Antibody design against a cyanobacterial TUDOR domain protein

The target is a hypervirulence associated protein TUDOR domain-containing protein from Nostocales, possibly one domain of it: MHTPKTFPIGERVLILHPAYVAGKIGVVRAQEILSDGQPSGRWLIEIDSENIIVSLTANEFQVIIR

The starting binder is an antibody Fv: VH: EVQLVESGGGLVQPGGSLRLSCAASGYTFRHHFMNWVRQAPGKGLEWVGMIFPVVDLERYNQKFKDRFTISVDKSKNTLYLQMNSLRAEDTAVYYCARFTLGGSENYRDYWGQGTLVTVSS VL: DIQMTQSPSSLSASVGDRVTITCRASKTIDYELAWYQQKPGKAPKLLIYSSSNLQSGVPSRFSGSGSGTDFTLTISSLQPEDFATYYCQQRLIYYPTFGQGTKVEIK

Heavy-chain residues carry the prefix H:, light-chain residues L:, and target residues none. Numbering runs sequentially along each chain. All structures and outcomes here are predictions from a modeled interface, not measurements.

The site combines strands and loops. The strands present hydrophobic Ala30, Leu44, Ile52 and Ile53 alongside charged Glu46. The loops contribute Tyr20 and the stretch from Glu32 to Ser35. Each design is compared with the reference, the best design so far, which is replaced only when a design scores above it.

Design 1. H:p.Phe33Tyr adds a hydroxyl to a CDR-H1 ring that rests on Leu44 and Ile53. The design ranks worse than the starting reference. The model cannot place the binder with confidence, so there are no new contacts to read. A plausible cause is that the hydroxyl needs room and a hydrogen-bond partner, which this hydrophobic patch may not offer.

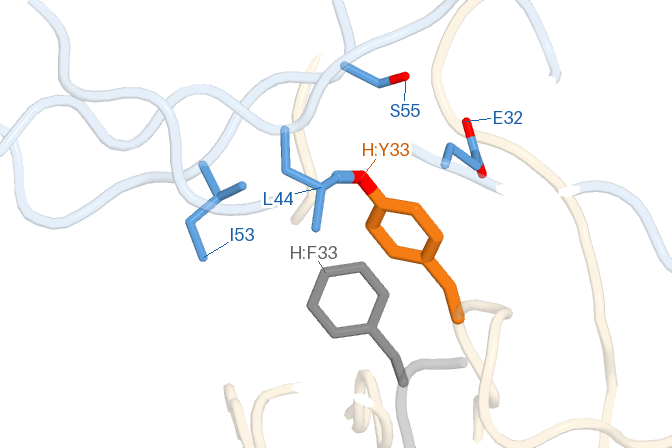
H:p.Phe33Tyr near Glu32, Leu44, Ile53 and Ser55, with the old side chain gray, the new one orange and target residues blue. Each close-up shows one of several predicted models, with close polar atoms joined by dashes; the text goes by what most predictions agree on, which may be fewer bonds.

Design 2. H:p.His31Glu replaces a CDR-H1 ring lying against Ile33 with a carboxylate. It scores below the reference, and its pose is uncertain. A flexible, charged side chain is probably a poorer cover for isoleucine than the flat imidazole.

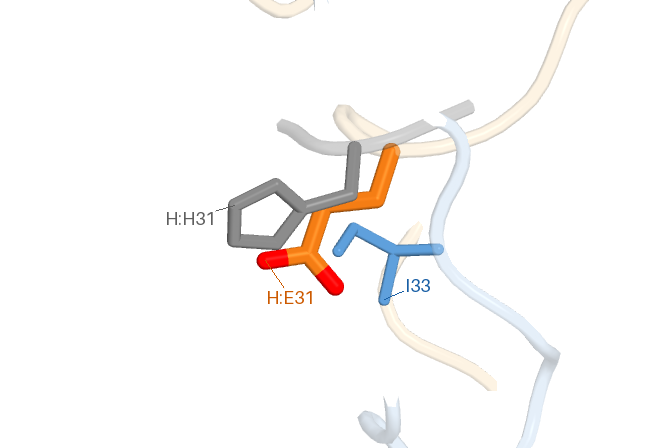
H:p.His31Glu beside Ile33.

Design 3. H:p.Arg59Phe/L:p.Leu92Ile changes the CDR-H2 arginine that forms a salt bridge with Glu46 and the CDR-L3 leucine that touches Tyr20. The pair ranks worse, with no reliable pose. Phenylalanine cannot pair with a carboxylate, although the shifted branch point of isoleucine could also contribute.

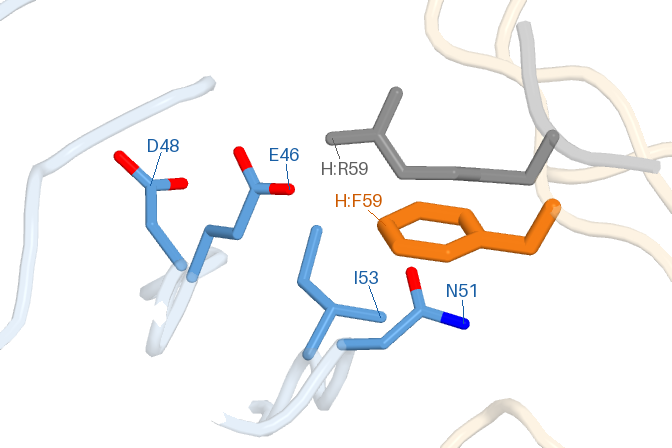
H:p.Arg59Phe with Glu46, Asp48, Asn51 and Ile53.

Design 4. H:p.Thr100Ile/H:p.Asn106Tyr/L:p.Ile93Phe enlarges three side chains. In CDR-H3, H:Thr100 grazes Glu32 and H:Asn106 leans on Leu34, while L:Ile93 in CDR-L3 meets Ile52. The result scores below the reference. No dependable placement emerges; crowding is possible, but no single edit can be blamed.

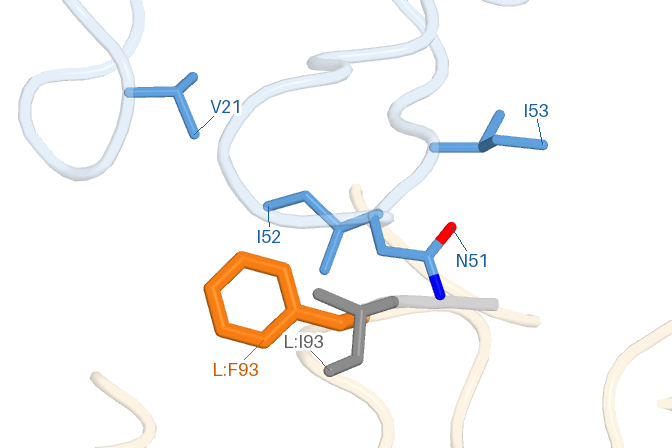
L:p.Ile93Phe among Val21, Asn51, Ile52 and Ile53.

Design 5. H:p.His31Phe/H:p.Arg98Ser alters the histidine on Ile33 and the arginine at the base of CDR-H3 that hydrogen bonds to Ser35. This combination ranks worse and leaves the pose unresolved. Serine is probably too short to reach Ser35, and phenylalanine may fit differently from histidine.

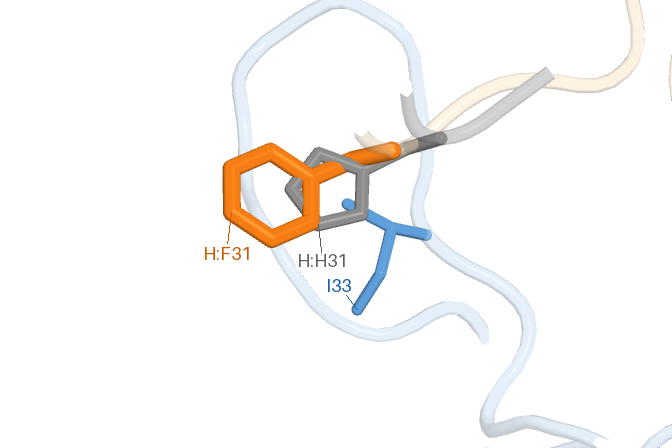
H:p.His31Phe beside Ile33.

Design 6. L:p.Leu92Phe/L:p.Tyr94Arg edits the CDR-L3 residues that sit against Tyr20 and Ile53, respectively. Against the reference, it ranks worse. The model settles on no clear complex. Charge next to Ile53 or extra bulk next to Tyr20 could each be responsible.

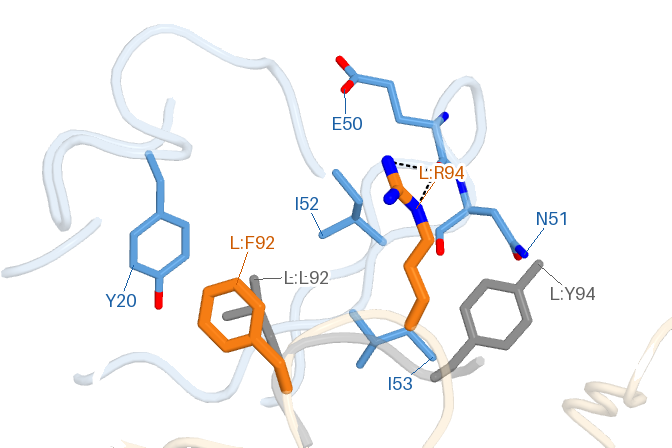
L:p.Leu92Phe/L:p.Tyr94Arg with Tyr20 and the stretch from Glu50 to Ile53.

Design 7. H:p.Arg59Phe/L:p.Leu92Asp again removes the partner of Glu46, now with an acid in place of the leucine on Tyr20. The design scores below the reference and has no trustworthy pose. Losing the salt bridge would explain both this result and design 3, but H:p.Arg59Phe is not tested alone in either.

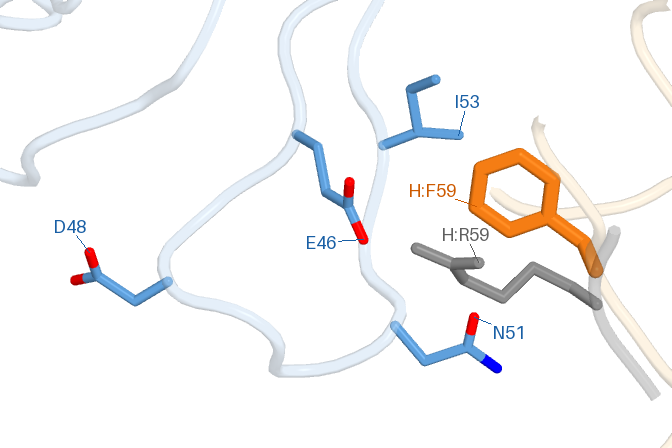
H:p.Arg59Phe with Glu46, Asp48, Asn51 and Ile53.

Design 8. H:p.Gly103His/H:p.Glu105Ala changes two CDR-H3 residues that have no consistent contact with the target. It ranks better and becomes the reference. The binder shifts, and H:His103 hydrogen bonds to Arg42 and pairs backbone to backbone with Ser55. H:Ala105 brushes Glu32, Leu34 and Ser40. Elsewhere, H:Arg59 gains a salt bridge with Asp48, L:Tyr94 bonds to Glu46 and L:Ile93 reaches Asn51, while H:Phe33 leaves Leu44. The new polar anchoring may help, as may removing an acid near Glu32; the credit cannot be divided.

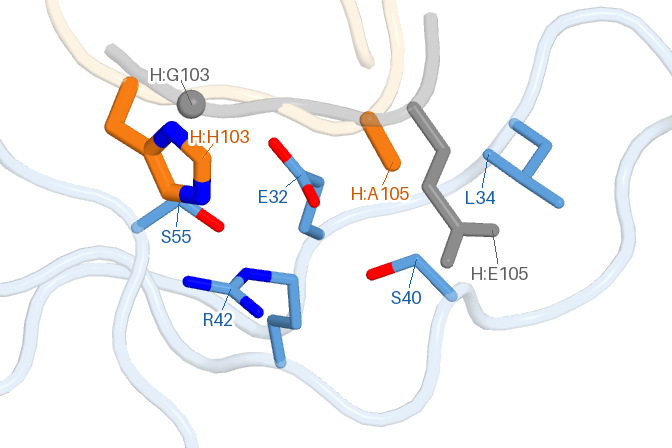
H:p.Gly103His/H:p.Glu105Ala with Glu32, Leu34, Ser40, Arg42 and Ser55.

Design 9. H:p.Phe52Tyr/H:p.Asn106Gln modifies the CDR-H2 ring on Ala30 and Leu44, and the asparagine that touches Leu34 and now bonds to the Ile33 backbone. It scores about level with the reference, which stays. In a shifted pose, H:Tyr52 keeps the ring's contacts, adds Glu32 and bonds to the Ile33 backbone, whereas H:Gln106 only skims Leu34 and Ser35. H:His31 gains backbone partners in Ser35 and Gly37, but H:Phe33 loses Ile53, H:Arg59 loses Asp48 and H:Arg98 loses Ser35. Gains and losses appear to cancel.

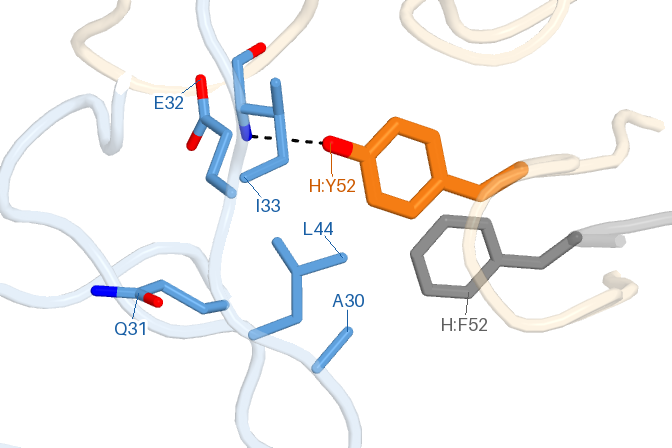
H:p.Phe52Tyr with Leu44 and the stretch from Ala30 to Ile33.

Design 10. H:p.Phe52Ile/L:p.Asp30Leu replaces the same ring on Ala30 and Leu44, along with a CDR-L1 aspartate that touches Tyr20. It ranks far worse, and the model finds no convincing pose. Since tyrosine is tolerated in design 9, H:52 may need a broad aromatic face, though the light-chain leucine could share the blame.

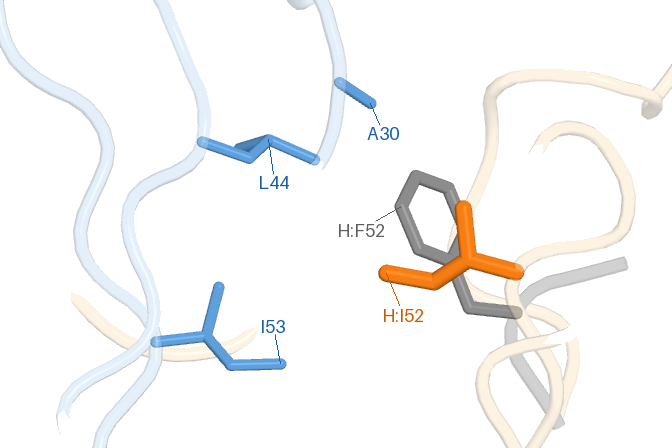
H:p.Phe52Ile with Ala30, Leu44 and Ile53.

Design 11. H:p.Gly102Pro replaces a CDR-H3 glycine that has only a glancing contact with Ile53. This single edit scores above the reference and is carried forward. H:Pro102 lies against Val54 and takes over the backbone hydrogen bond with Ser55 from H:His103. In CDR-H1, H:Tyr27 reaches Ser35 and H:Thr28 bonds to the backbone of Leu34 and Ser35, although L:Tyr94 loses its bond to Glu46. Proline restricts backbone motion, so it likely holds the loop in a shape that suits the strand edge while adding a compact hydrophobic surface.

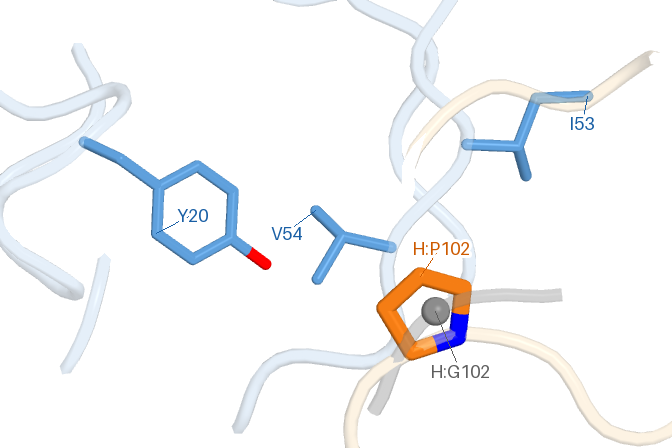
H:p.Gly102Pro with Tyr20, Ile53 and Val54.

Design 12. H:p.Val55Ile/L:p.Ile93Thr lengthens a CDR-H2 residue touching Ile9 and puts a smaller, polar side chain at the contact with Asn51. The pair ranks better, giving a new reference. H:Ile55 rests on Arg29 instead, and L:Thr93 stays on Asn51. L:Tyr94 now lies against Glu46 and hydrogen bonds to it and to Asp48, while H:Arg59 is no longer close to the like charge of Arg29. Relief of that repulsion and a more polar neighbor for Asn51 are both plausible contributions.

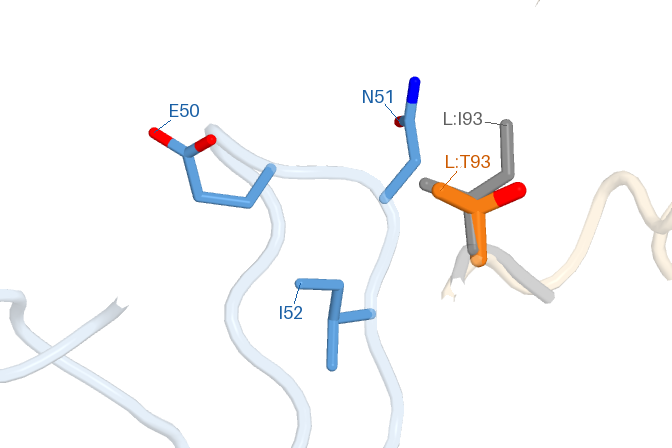
L:p.Ile93Thr with Glu50, Asn51 and Ile52.

Design 13. H:p.Ser104Arg/L:p.Leu92Met changes a CDR-H3 serine that hydrogen bonds to Glu32 and the leucine now spanning Tyr20 and Ile52. It scores below the reference. H:Arg104 forms a salt bridge with Glu32 but also presses against positively charged Arg42, and L:Met92 keeps only Tyr20. H:Pro102 loses Val54 and its bond to Ser55, and H:His103 slips off Ser55. New contacts, from H:His103 to Glu60 and from CDR-L1 to Tyr20, evidently do not compensate. A salt bridge may be a poor trade if it brings repulsion and dislodges the loop.

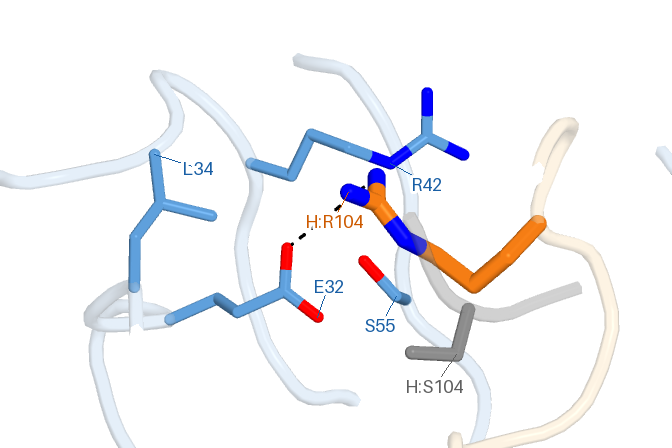
H:p.Ser104Arg with Glu32, Leu34, Arg42 and Ser55, the old binder overlaid on the new pose.

Design 14. H:p.His31Ile/H:p.Pro102Phe replaces the histidine on Ile33 and the proline that engages Val54 and Ser55. The outcome is far below the reference. H:Ile31 still touches Ile33, and H:Phe102 covers Pro18 and Val54, but the backbone bond to Ser55 disappears. So do the contacts of H:Tyr27 and H:Thr28 with Leu34 and Ser35. This undoes much of design 11, suggesting that loop shape matters more than hydrophobic bulk, although the H:31 edit may also cost something.

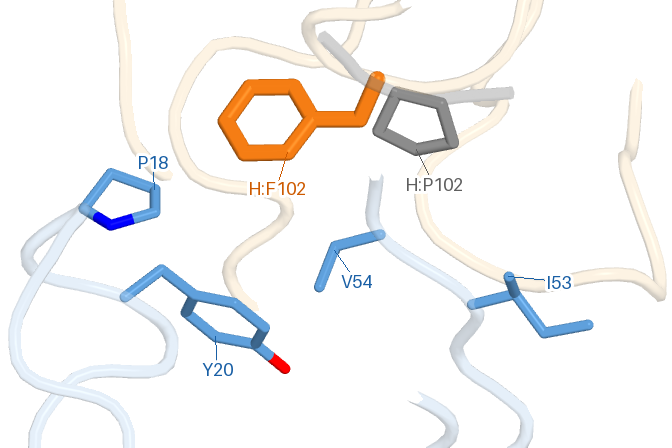
H:p.Pro102Phe with Pro18, Tyr20, Ile53 and Val54.

Design 15. H:p.His103Tyr/L:p.Thr93Ile enlarges the histidine that contacts Pro18, Val54 and Ser55, and restores isoleucine beside Asn51. The design ranks worse. H:Tyr103 keeps Pro18, Val54 and the bond from its backbone to Arg42, but loses Ser55, while H:Pro102 comes off Val54. L:Ile93 still meets Asn51, yet L:Leu92 loses Ile52, L:Tyr94 swaps its Glu46 bond for one to Asn51, and H:Arg59 again approaches Arg29. That repulsion returns together with L:Ile93, which hints that threonine helps in design 12, though the larger ring may also disturb the fit.

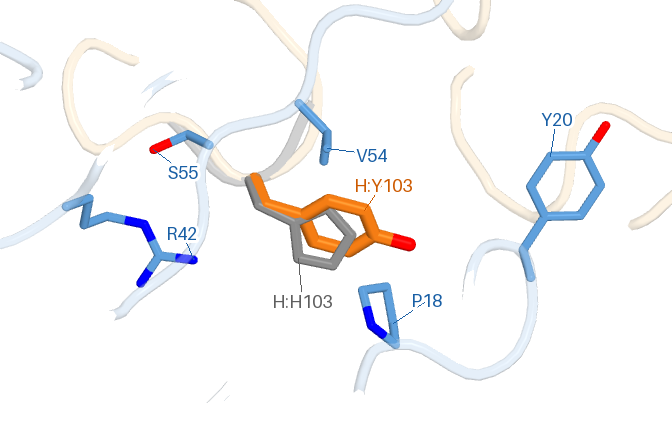
H:p.His103Tyr with Pro18, Tyr20, Arg42, Val54 and Ser55.

Design 16. L:p.Tyr94Leu removes a ring that hydrogen bonds to Glu46 and Asp48 and lies across Glu46, Asn51, Ile52 and Ile53. The ranking is essentially unchanged, so the reference stands. L:Leu94 gives up both acids but retains the other packing and the backbone pairing with Asn51, while L:Thr93 loses touch with Asn51. The hydroxyl's bonds apparently add little, perhaps because water serves those acids equally well.

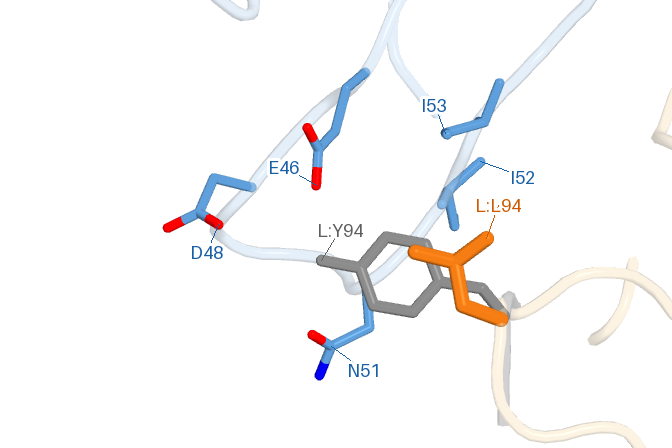
L:p.Tyr94Leu with Glu46, Asp48, Asn51, Ile52 and Ile53.

Design 17. H:p.Leu101Ile/L:p.Asp30Ser/L:p.Tyr94Leu combines the same tyrosine replacement with edits to a CDR-H3 leucine on Leu44 and Ile53 and the aspartate on Tyr20. It scores above the reference and replaces it. H:Ile101 runs along Ile53, Val54 and Ser55, and H:Phe33 regains Leu44. L:Ser30 stays on Tyr20, joined by L:Tyr31 and a hydrogen bond from L:Glu32. L:Leu94 holds Asn51 and Ile53, while H:Thr28 loses its contacts around Ser35. Because L:p.Tyr94Leu alone is neutral, the gain probably involves one or both of the other edits, through a closer fit along the strand or around Tyr20.

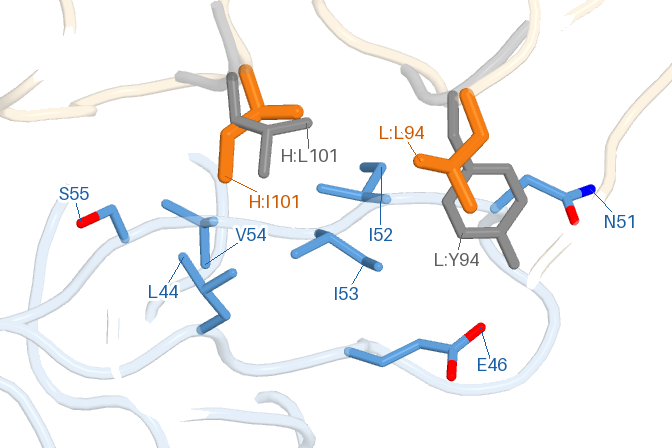
H:p.Leu101Ile and L:p.Tyr94Leu with Leu44, Glu46 and the stretch from Asn51 to Ser55.

Design 17 is the best overall. It ranks far better than the start and has a confidently predicted interface. It carries H:p.Val55Ile/H:p.Leu101Ile/H:p.Gly102Pro/H:p.Gly103His/H:p.Glu105Ala and L:p.Asp30Ser/L:p.Ile93Thr/L:p.Tyr94Leu.

Its sequence is: VH: EVQLVESGGGLVQPGGSLRLSCAASGYTFRHHFMNWVRQAPGKGLEWVGMIFPVIDLERYNQKFKDRFTISVDKSKNTLYLQMNSLRAEDTAVYYCARFTIPHSANYRDYWGQGTLVTVSS VL: DIQMTQSPSSLSASVGDRVTITCRASKTISYELAWYQQKPGKAPKLLIYSSSNLQSGVPSRFSGSGSGTDFTLTISSLQPEDFATYYCQQRLTLYPTFGQGTKVEIK

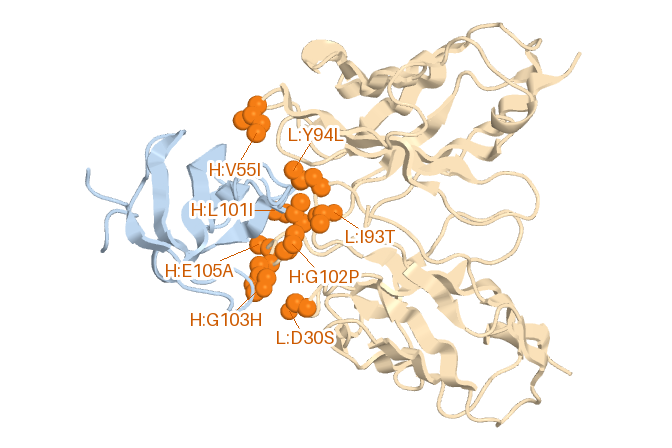
The final complex, with the target pale blue, the binder pale orange and side chains that differ from the start as orange spheres.

The predictions favor a binder that follows the strand from Ile53 to Ser55 with a compact, constrained CDR-H3. The clearest evidence is for proline at H:102, touching Val54 and bonding to the Ser55 backbone. Around it, the best design has isoleucine at H:101, histidine at H:103 against Pro18, and small residues at H:104 and H:105 facing Glu32.

On the hydrophobic patch of Ala30, Leu44 and Ile53, they favor phenylalanine at H:33 and an aromatic ring at H:52, with isoleucine at H:55 on nearby Arg29. The best design also keeps H:His31 on Ile33, H:Asn106 on Leu34, H:Arg98 bonded to Ser35 and H:Arg59 paired with Glu46. In the light chain, the preference is for CDR-L1 and L:Leu92 around Tyr20, a small polar residue at L:93, and leucine or tyrosine at L:94 against Asn51 and Ile53.

The predictions disfavor a hydroxyl on the H:33 ring and an acid at H:31. Less certainly, since these edits come in combinations, they argue against larger rings at H:102 and H:103, positive charge beside Arg42, and giving up the salt bridge to Glu46.